# Designing an antibody against an SMI1/KNR4 family protein

The target is an SMI1/KNR4 family protein from Bacillales, or possibly one domain of it.

Target sequence: MWKDYLSNISVECQFQNPVTKFELQSVEDNLHVKIPAKILELYKETNGVFGHYGISYIWSTEQMIRENLFARNLHNNMDNFLFISDAGNGDLFGYSFVDGMQQNECIYCWNHEDGRVKIISPSLEEFLKGWILGEISI

Starting antibody Fv, numbered sequentially along each chain: VH: QVQLLQSGAELVRPGSSVKISCKASGYTFTVSPMHWVKQRPGQGLEWIGQINPESGETHYNGNFRDKATLTADKSSSTAYMHLSSLTSEDSAVYFCARTRMRYKGFAYWGQGTLVTVSA VL: DIQMTQSPASLSVSVGETVTITCRASENIIGVVIWYQQKQGKSPQLLVYATSNLADGVPSRFSGSGSGTQYSLKINSLQSEDFGSYYCQHFVNKLFTFGAGTKLEIK

In silico complex, binder last:
């Protein structure tokens, strides 16, 4: 389902082996979050979604843990999000979270220069379509 | 754009205290912790600690826990470091610094504040 | 706590030479080693991030490398503006650690 959807958007999408139960548990243990249902669906098919030149459209579980922990170390109140991808310039994409629980289905962009947050997509599906096709401006 | 402007040089006596300021501009002050770094003459960089300007939460290098106290004033976008019970070992340049997420390191530095402790 | 042991403490070299500075972490580190340059009387400047990526405006004669416990900064064909001090850095659990520094002087 996800692999077919994303491949129909771009033949250049690269996939990995499905996420294991251990890898899923590692995310929840390290980040103290419940993984969003839509991300869980995607991870059952592939551990991340990648493009040319090292672009990550969706981080692997290892990247997700590492990059969210870095964000929490380097900036304030970053546990109010679960970040799932980056823009390559320091801006981060993710879900709004409170006390380890997803608040809604919207995808937010956190601006690395001033800390502003804005909704950039109403869903993961629309986010990935827009981001892979270059239709999201940041 | 991002600027960190520190207070001027201080000449102080042993046993006294000093308070150094770092005024931030060009970004939302509360989004990022403010860090402080010590450099004695001819010596290396030593991280002192950081403060979250929103909550007031601090983290210190253990060597500075009884020496430095970090505070911040959100309304003036200014971070402060108070150094107590000064000795000649505290004579140094003190920098404030801020991380940039793209680099995950200190991309923004104040100009430094020289503190001289002299009998 | 992770300690960063930087070597050498100083080097006396000529323009055009190649220099390598090393940092050793006391245990394996995940993520990021940052390198800074500091010219006398100035604030430090970030040179290298994420072990091997150059900050904007840094000349290509600089390069960083490493993994695990061993990290290096290399300067090829050293220029007169490269003299100064160099520091590695790492962070974990909101604690930040600099190496002791390497002073690079004209021979």

All structures and outcomes here are computed predictions, untested by experiment.

## The antibody loops facing the target's helix

Do light-chain p.Lys94Tyr and p.Phe96Glu tend to improve or spoil predicted binding? They spoil it badly, leaving no reliable pose. In the starting design, our first baseline, Lys94 hydrogen-bonds to target Arg72 and Asn73, and Phe96 rests against target Leu74. Putting a charge beside that leucine is plausibly costly, though either replacement could be responsible.

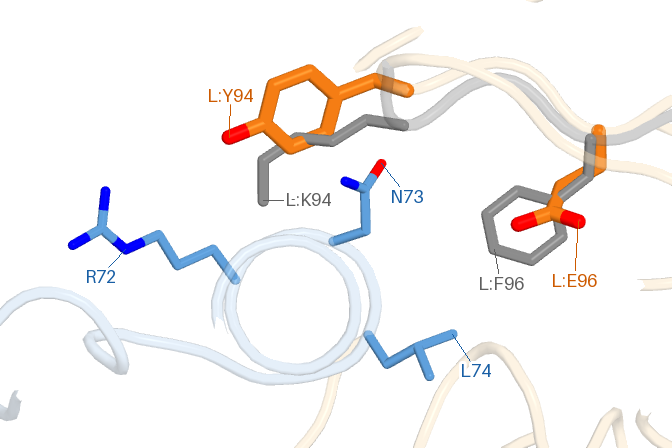
Light-chain p.Lys94Tyr and p.Phe96Glu are overlaid on the earlier pose near target Arg72, Asn73 and Leu74, with old side chains gray, new ones orange and target residues blue. Throughout, dashed lines are the polar contacts of just the one model drawn; the text goes by what most predictions agree on, which may be fewer bonds.

Are heavy-chain p.Thr99Val and p.Met101Arg likely to make the binder stickier? No, it is predicted to be far less sticky, with no dependable pose. Thr99 touches target Leu74, while Met101 nestles among target Ala71, Leu74, His75 and Trp110. This largely nonpolar pocket probably suits methionine better than charged arginine.

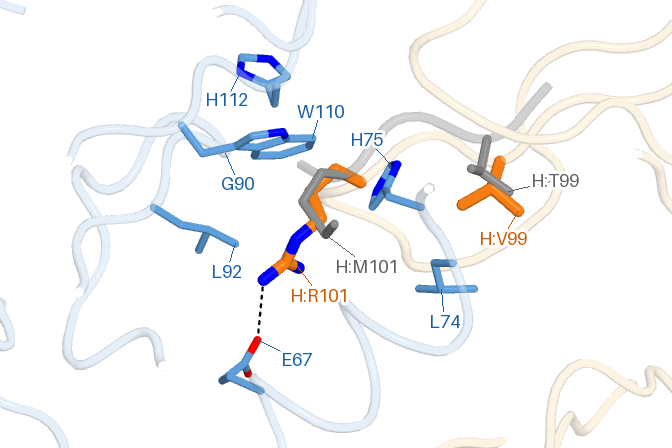
Heavy-chain p.Met101Arg and p.Thr99Val appear with target residues including Leu74, His75 and Trp110.

If we introduce heavy-chain p.Lys104Asp and light-chain p.Gly31Ala, should we expect improvement? No, expect a steep decline and an uncertain pose. Gly31 has no steady contact, but Lys104 forms a salt bridge with target Glu67 and lies against target Phe70 and Leu74. Aspartate would turn that attraction into repulsion, which may explain the loss.

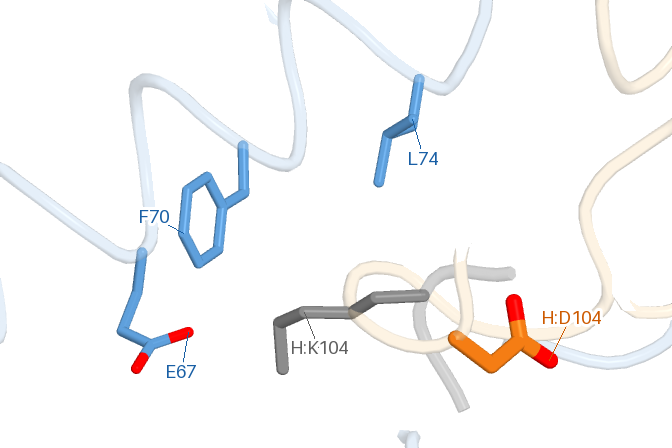
Heavy-chain p.Lys104Asp is shown with target Glu67, Phe70 and Leu74.

Would light-chain p.Ile30Val and p.Phe96Gly help or harm binding? They are predicted to harm it severely, and the model finds no convincing placement. Ile30 contacts target Arg66, and Phe96 covers target Leu74. Both replacements remove nonpolar surface, and glycine may leave a cavity where the ring sits.

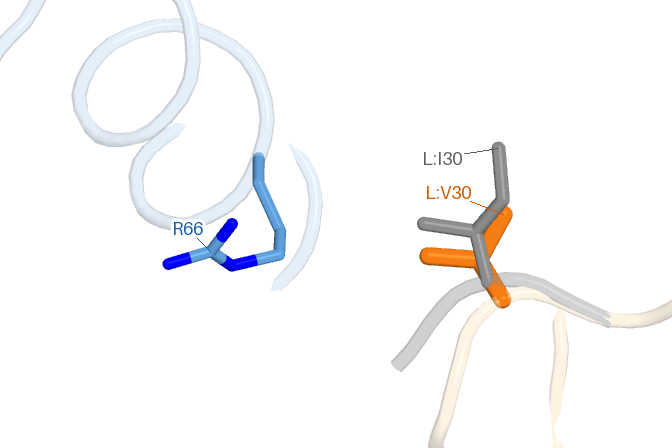
Light-chain p.Ile30Val is overlaid on the earlier pose beside target Arg66.

Should heavy-chain p.Pro33Arg with light-chain p.Val32Ile give a tighter grip? No, the predicted grip is much weaker and the pose unresolved. Pro33 meets target Leu74, and Val32 meets target Phe70. Isoleucine is a modest enlargement, whereas arginine trades a compact ring for a long, charged chain, making it the likelier culprit.

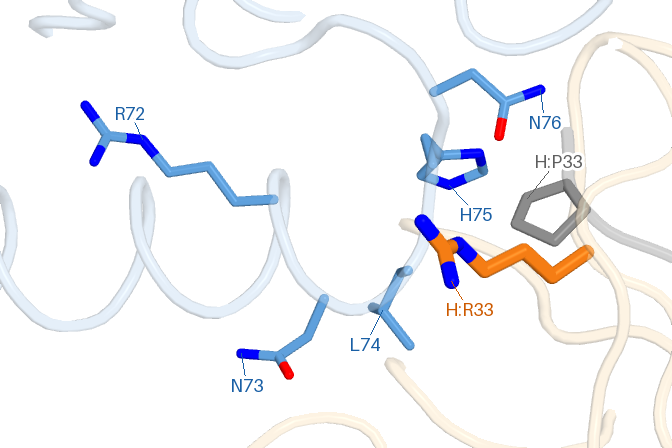
Heavy-chain p.Pro33Arg is shown beside target Arg72 through Asn76.

## The heavy chain and the target's loops

Can we expect a better binder from heavy-chain p.Ser32Lys and p.Arg102Trp? No, expect a much poorer one, without a trustworthy pose. Ser32 only brushes target Leu74, His75 and Asn76, while Arg102 lies against target Asn89. The bulkier replacements may not fit these spaces.

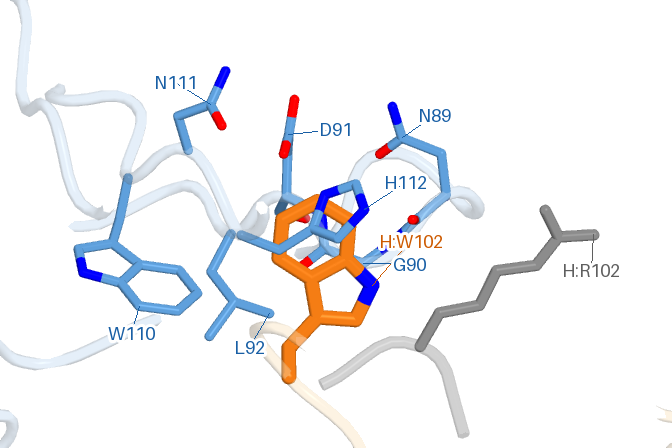
Heavy-chain p.Arg102Trp is overlaid on the earlier pose near target Asn89, Gly90 and Trp110.

Do heavy-chain p.Val31Ser and p.Ser32His improve or spoil binding? They are predicted to spoil it greatly, with no settled pose. Val31 contacts target Asp114 and Gly115, and its backbone hydrogen-bonds to that of target Asn76. Serine offers less packing surface, and histidine may crowd the neighboring position.

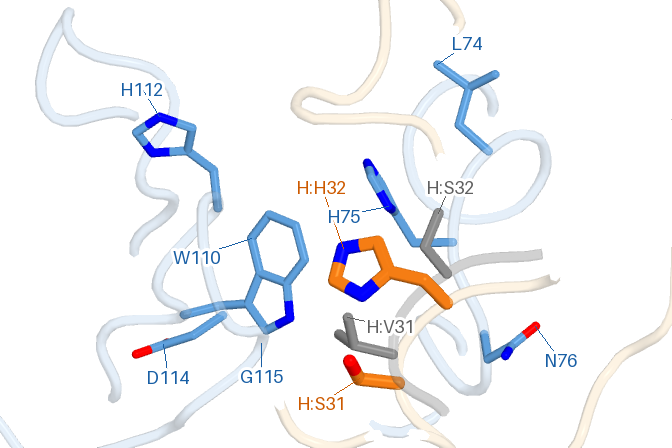
Heavy-chain p.Val31Ser and p.Ser32His appear with target residues including His75, Asn76 and Asp114.

Are heavy-chain p.Val31Gln and p.Met101Gln likely to add stickiness? No, the model predicts far less and cannot place the antibody reliably. Besides changing the contact with target Asp114, this puts a polar amide in methionine's pocket by target Trp110. As with arginine, polarity seems unwelcome there, though neither round isolates position 101.

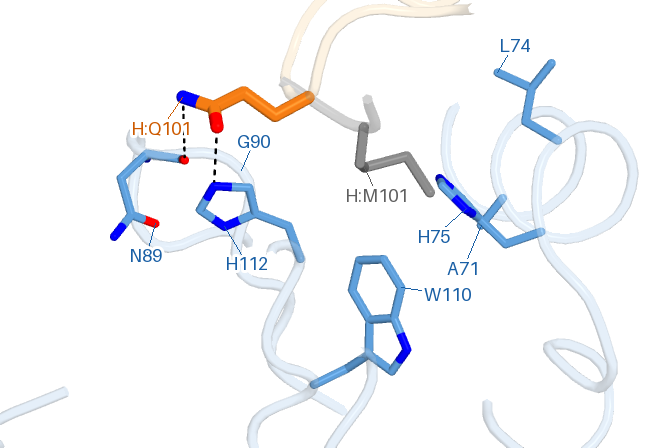
Heavy-chain p.Met101Gln is shown among target residues including Ala71, Leu74 and Trp110.

## The flanks of the interface

With light-chain p.Ile30Leu and p.Val32Leu, should we expect improvement? Yes, improvement is predicted, and this becomes the baseline. Leu30 only grazes target Arg66 and its neighbors, but Leu32 reaches target Arg66, Leu69 and Phe70, where valine reaches only Phe70. Light-chain Ala50 also meets Phe70. Broader coverage of the helix seems to outweigh losing heavy-chain Val31's backbone bond to target Asn76 and some packing on target Leu74.

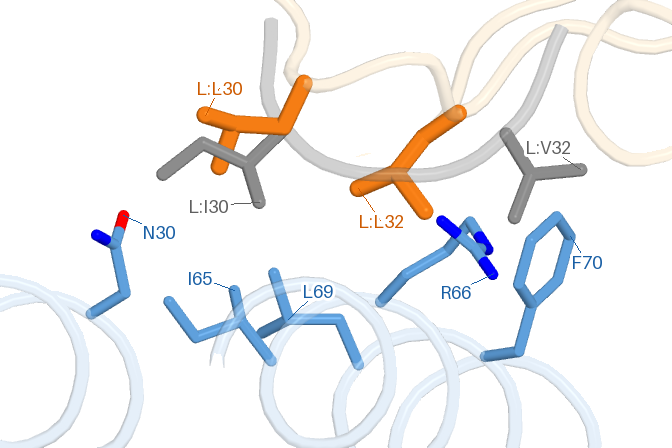
Light-chain p.Val32Leu and p.Ile30Leu appear near target Arg66, Leu69 and Phe70, with the old binder overlaid on the new pose.

Would heavy-chain p.Val31His and p.Asn52Ile strengthen or weaken binding? They are predicted to weaken it sharply, leaving no credible pose. Val31 now contacts target His75 and Asp114, while Asn52 hydrogen-bonds to target Asn76. Isoleucine's side chain cannot make that bond, a plausible reason for the decline.

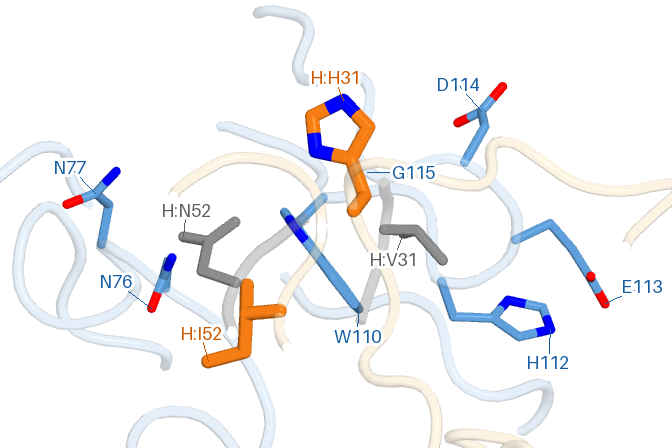
Heavy-chain p.Val31His and p.Asn52Ile appear with target residues including Asn76 and Asp114.

Is heavy-chain p.Val31His with light-chain p.Ile34Leu likely to be stickier? No, it is predicted to be less sticky. His31 hydrogen-bonds to the backbone of target Asp114 and Gly115, but Leu34 loses isoleucine's contact with target Phe70. Light-chain Leu32 also releases target Arg66 and Leu69, and light-chain Ala50 leaves Phe70. Gains on one flank apparently fail to cover losses on the other.

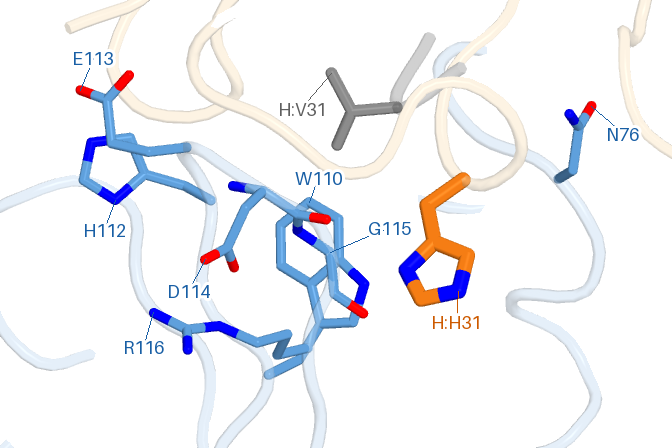
Heavy-chain p.Val31His is shown with target residues including Asp114 and Gly115.

If we introduce heavy-chain p.Thr28Ser and p.Lys104Glu, should the binder improve? No, expect a large decline. Ser28 keeps little of threonine's contact with target Asp114. Glu104 loses the salt bridge to target Glu67 and scarcely reaches target Phe70, while heavy-chain Met101 slips from target Ala71 and Leu92. Both acids tried at position 104 accompany large losses, suggesting a preference for positive charge.

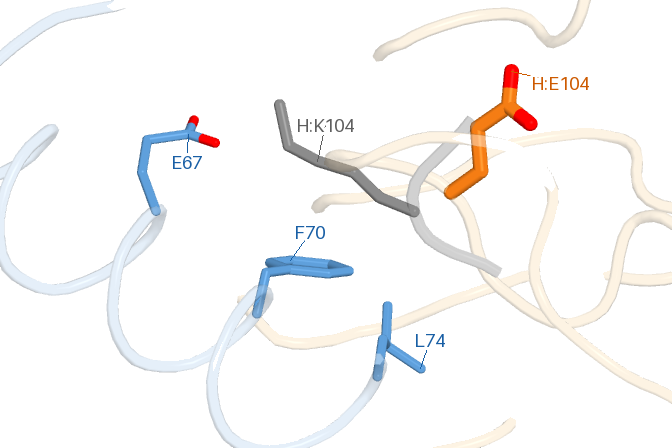
Heavy-chain p.Lys104Glu is shown with target Glu67, Phe70 and Leu74.

Do heavy-chain p.Arg100Asn and light-chain p.Ile34Leu tend to improve or spoil binding? They are predicted to improve it, and both join the baseline. Arg100 has by now lost its starting salt bridge to target Glu113. Like it, Asn100 only skims target His75 and His112, and Leu34 loosens the contact with target Phe70. These contacts do not explain the gain. It may be indirect, as heavy-chain Met101 reaches Phe70, heavy-chain Val31 reaches Glu113, and light-chain Lys94 bonds to target Asn76.

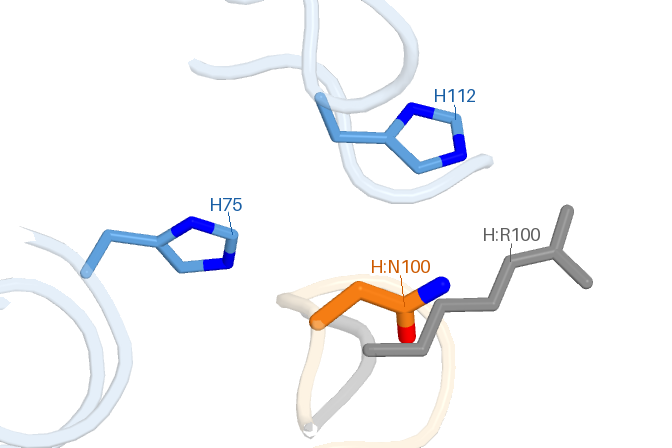
Heavy-chain p.Arg100Asn is shown with target His75 and His112.

## Around target Asn76 and Phe70

Are heavy-chain p.Ser32Thr and light-chain p.Asn93Gly likely to make the binder stickier? No, likely less sticky, according to the model. Thr32 improves on serine's glancing contact, bonding to target Leu74's backbone and touching target His75, and Gly93 keeps the backbone bond to target Asn73. However, heavy-chain Val31 leaves target Glu113 and Asp114, and heavy-chain Pro33 leaves Leu74. New hydrogen bonds may not repay that lost packing.

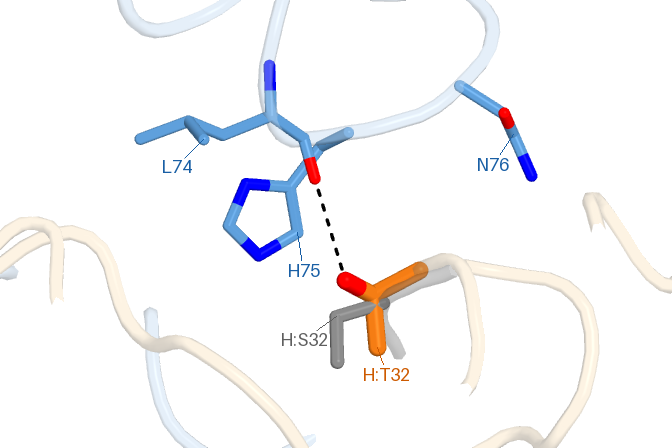
Heavy-chain p.Ser32Thr is shown with target Leu74, His75 and Asn76.

Should we expect improvement from heavy-chain p.Val31His and p.Asn52Thr? Yes, improvement is expected, and the pair enters the baseline. His31 keeps valine's contact with target Asp114, though not those with His75 and Glu113. Thr52 preserves the hydrogen bond to target Asn76, and heavy-chain Glu57 adds another, while heavy-chain Pro33 and Thr99 release target Leu74. The contrast with isoleucine suggests that position 52 needs a hydrogen-bonding group, although the baselines differ. His31's mixed results leave its own contribution unclear.

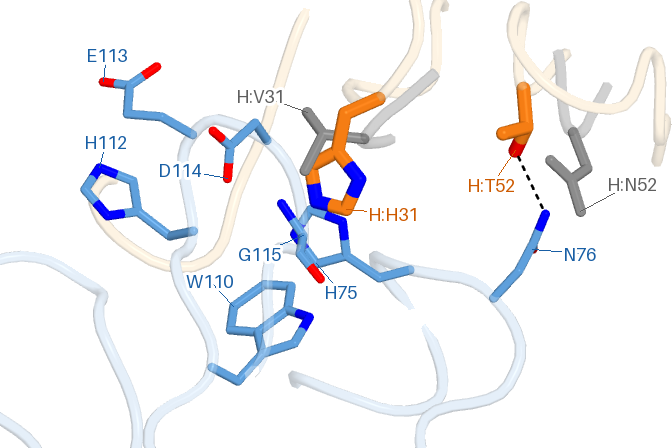
Heavy-chain p.Val31His and p.Asn52Thr appear with target residues including His75, Asn76 and Asp114.

Would heavy-chain p.Gln50Met and light-chain p.Leu32Val help or harm binding? They are predicted to harm it greatly. Heavy-chain position 50 hardly meets target Asn73 either way. Val32 keeps target Phe70 but gives up target Arg66 and Leu69, and heavy-chain Met101 loses its backbone bond to target His75. This supports the value of leucine's reach, without clearing Met50.

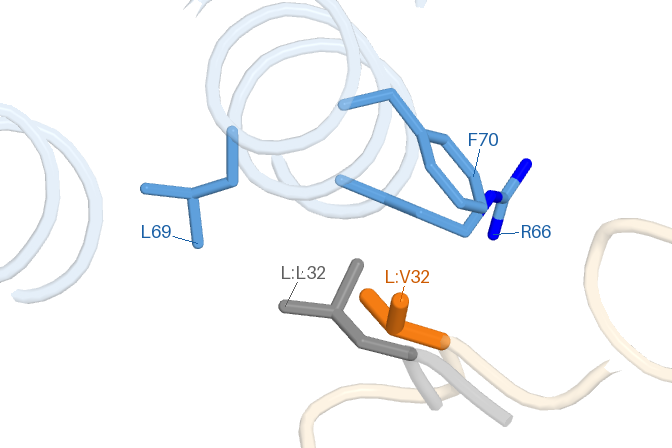
Light-chain p.Leu32Val is shown with target Arg66, Leu69 and Phe70.

Are light-chain p.Leu32Gln and p.Phe91Trp likely to tighten the hold? No, the predicted hold is far weaker, with no reliable pose. Leu32 and Phe91 both press against target Phe70, and Phe91 also touches target Asn73. Glutamine may be too polar for this patch, and tryptophan too large.

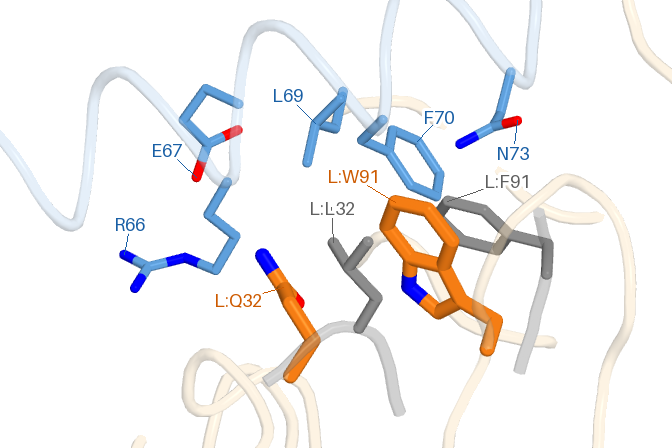
Light-chain p.Phe91Trp and p.Leu32Gln appear with target residues including Leu69, Phe70 and Asn73.

## What the target wants

The best design is the last baseline, predicted to be far better than the start and modelled with a confident interface. It carries heavy-chain p.Val31His, p.Asn52Thr and p.Arg100Asn, and light-chain p.Ile30Leu, p.Val32Leu and p.Ile34Leu.

Final sequence: VH: QVQLLQSGAELVRPGSSVKISCKASGYTFTHSPMHWVKQRPGQGLEWIGQITPESGETHYNGNFRDKATLTADKSSSTAYMHLSSLTSEDSAVYFCARTNMRYKGFAYWGQGTLVTVSA VL: DIQMTQSPASLSVSVGETVTITCRASENILGLVLWYQQKQGKSPQLLVYATSNLADGVPSRFSGSGSGTQYSLKINSLQSEDFGSYYCQHFVNKLFTFGAGTKLEIK

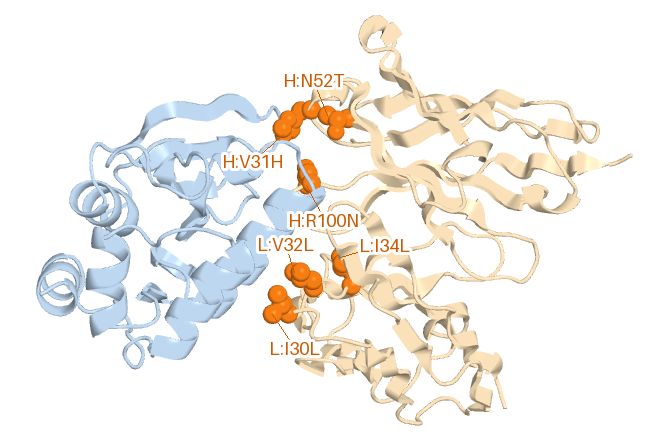
The final complex shows the target in pale blue, the binder in pale orange and the changed side chains as orange spheres.

The predictions favor nonpolar cover for the target's helix: leucine at light-chain 32 across Arg66, Leu69 and Phe70, and phenylalanines at light-chain 91 and 96 against Phe70 and Leu74. They favor methionine at heavy-chain 101, in the pocket lined by target Phe70, Ala71, Gly90, Leu92 and Trp110.

Around this core, they favor positive charges at heavy-chain 104 and 98, facing target Glu67 and Glu113. Target Asn76 takes hydrogen-bonding partners at heavy-chain 52 and 57 and light-chain 94.

Since replacements come in pairs, individual blame remains an inference. Still, the predictions argue against acids at heavy-chain 104, polar residues at heavy-chain 101, larger ones at heavy-chain 32, a purely nonpolar one at heavy-chain 52, and giving up light-chain Leu32 or Phe96.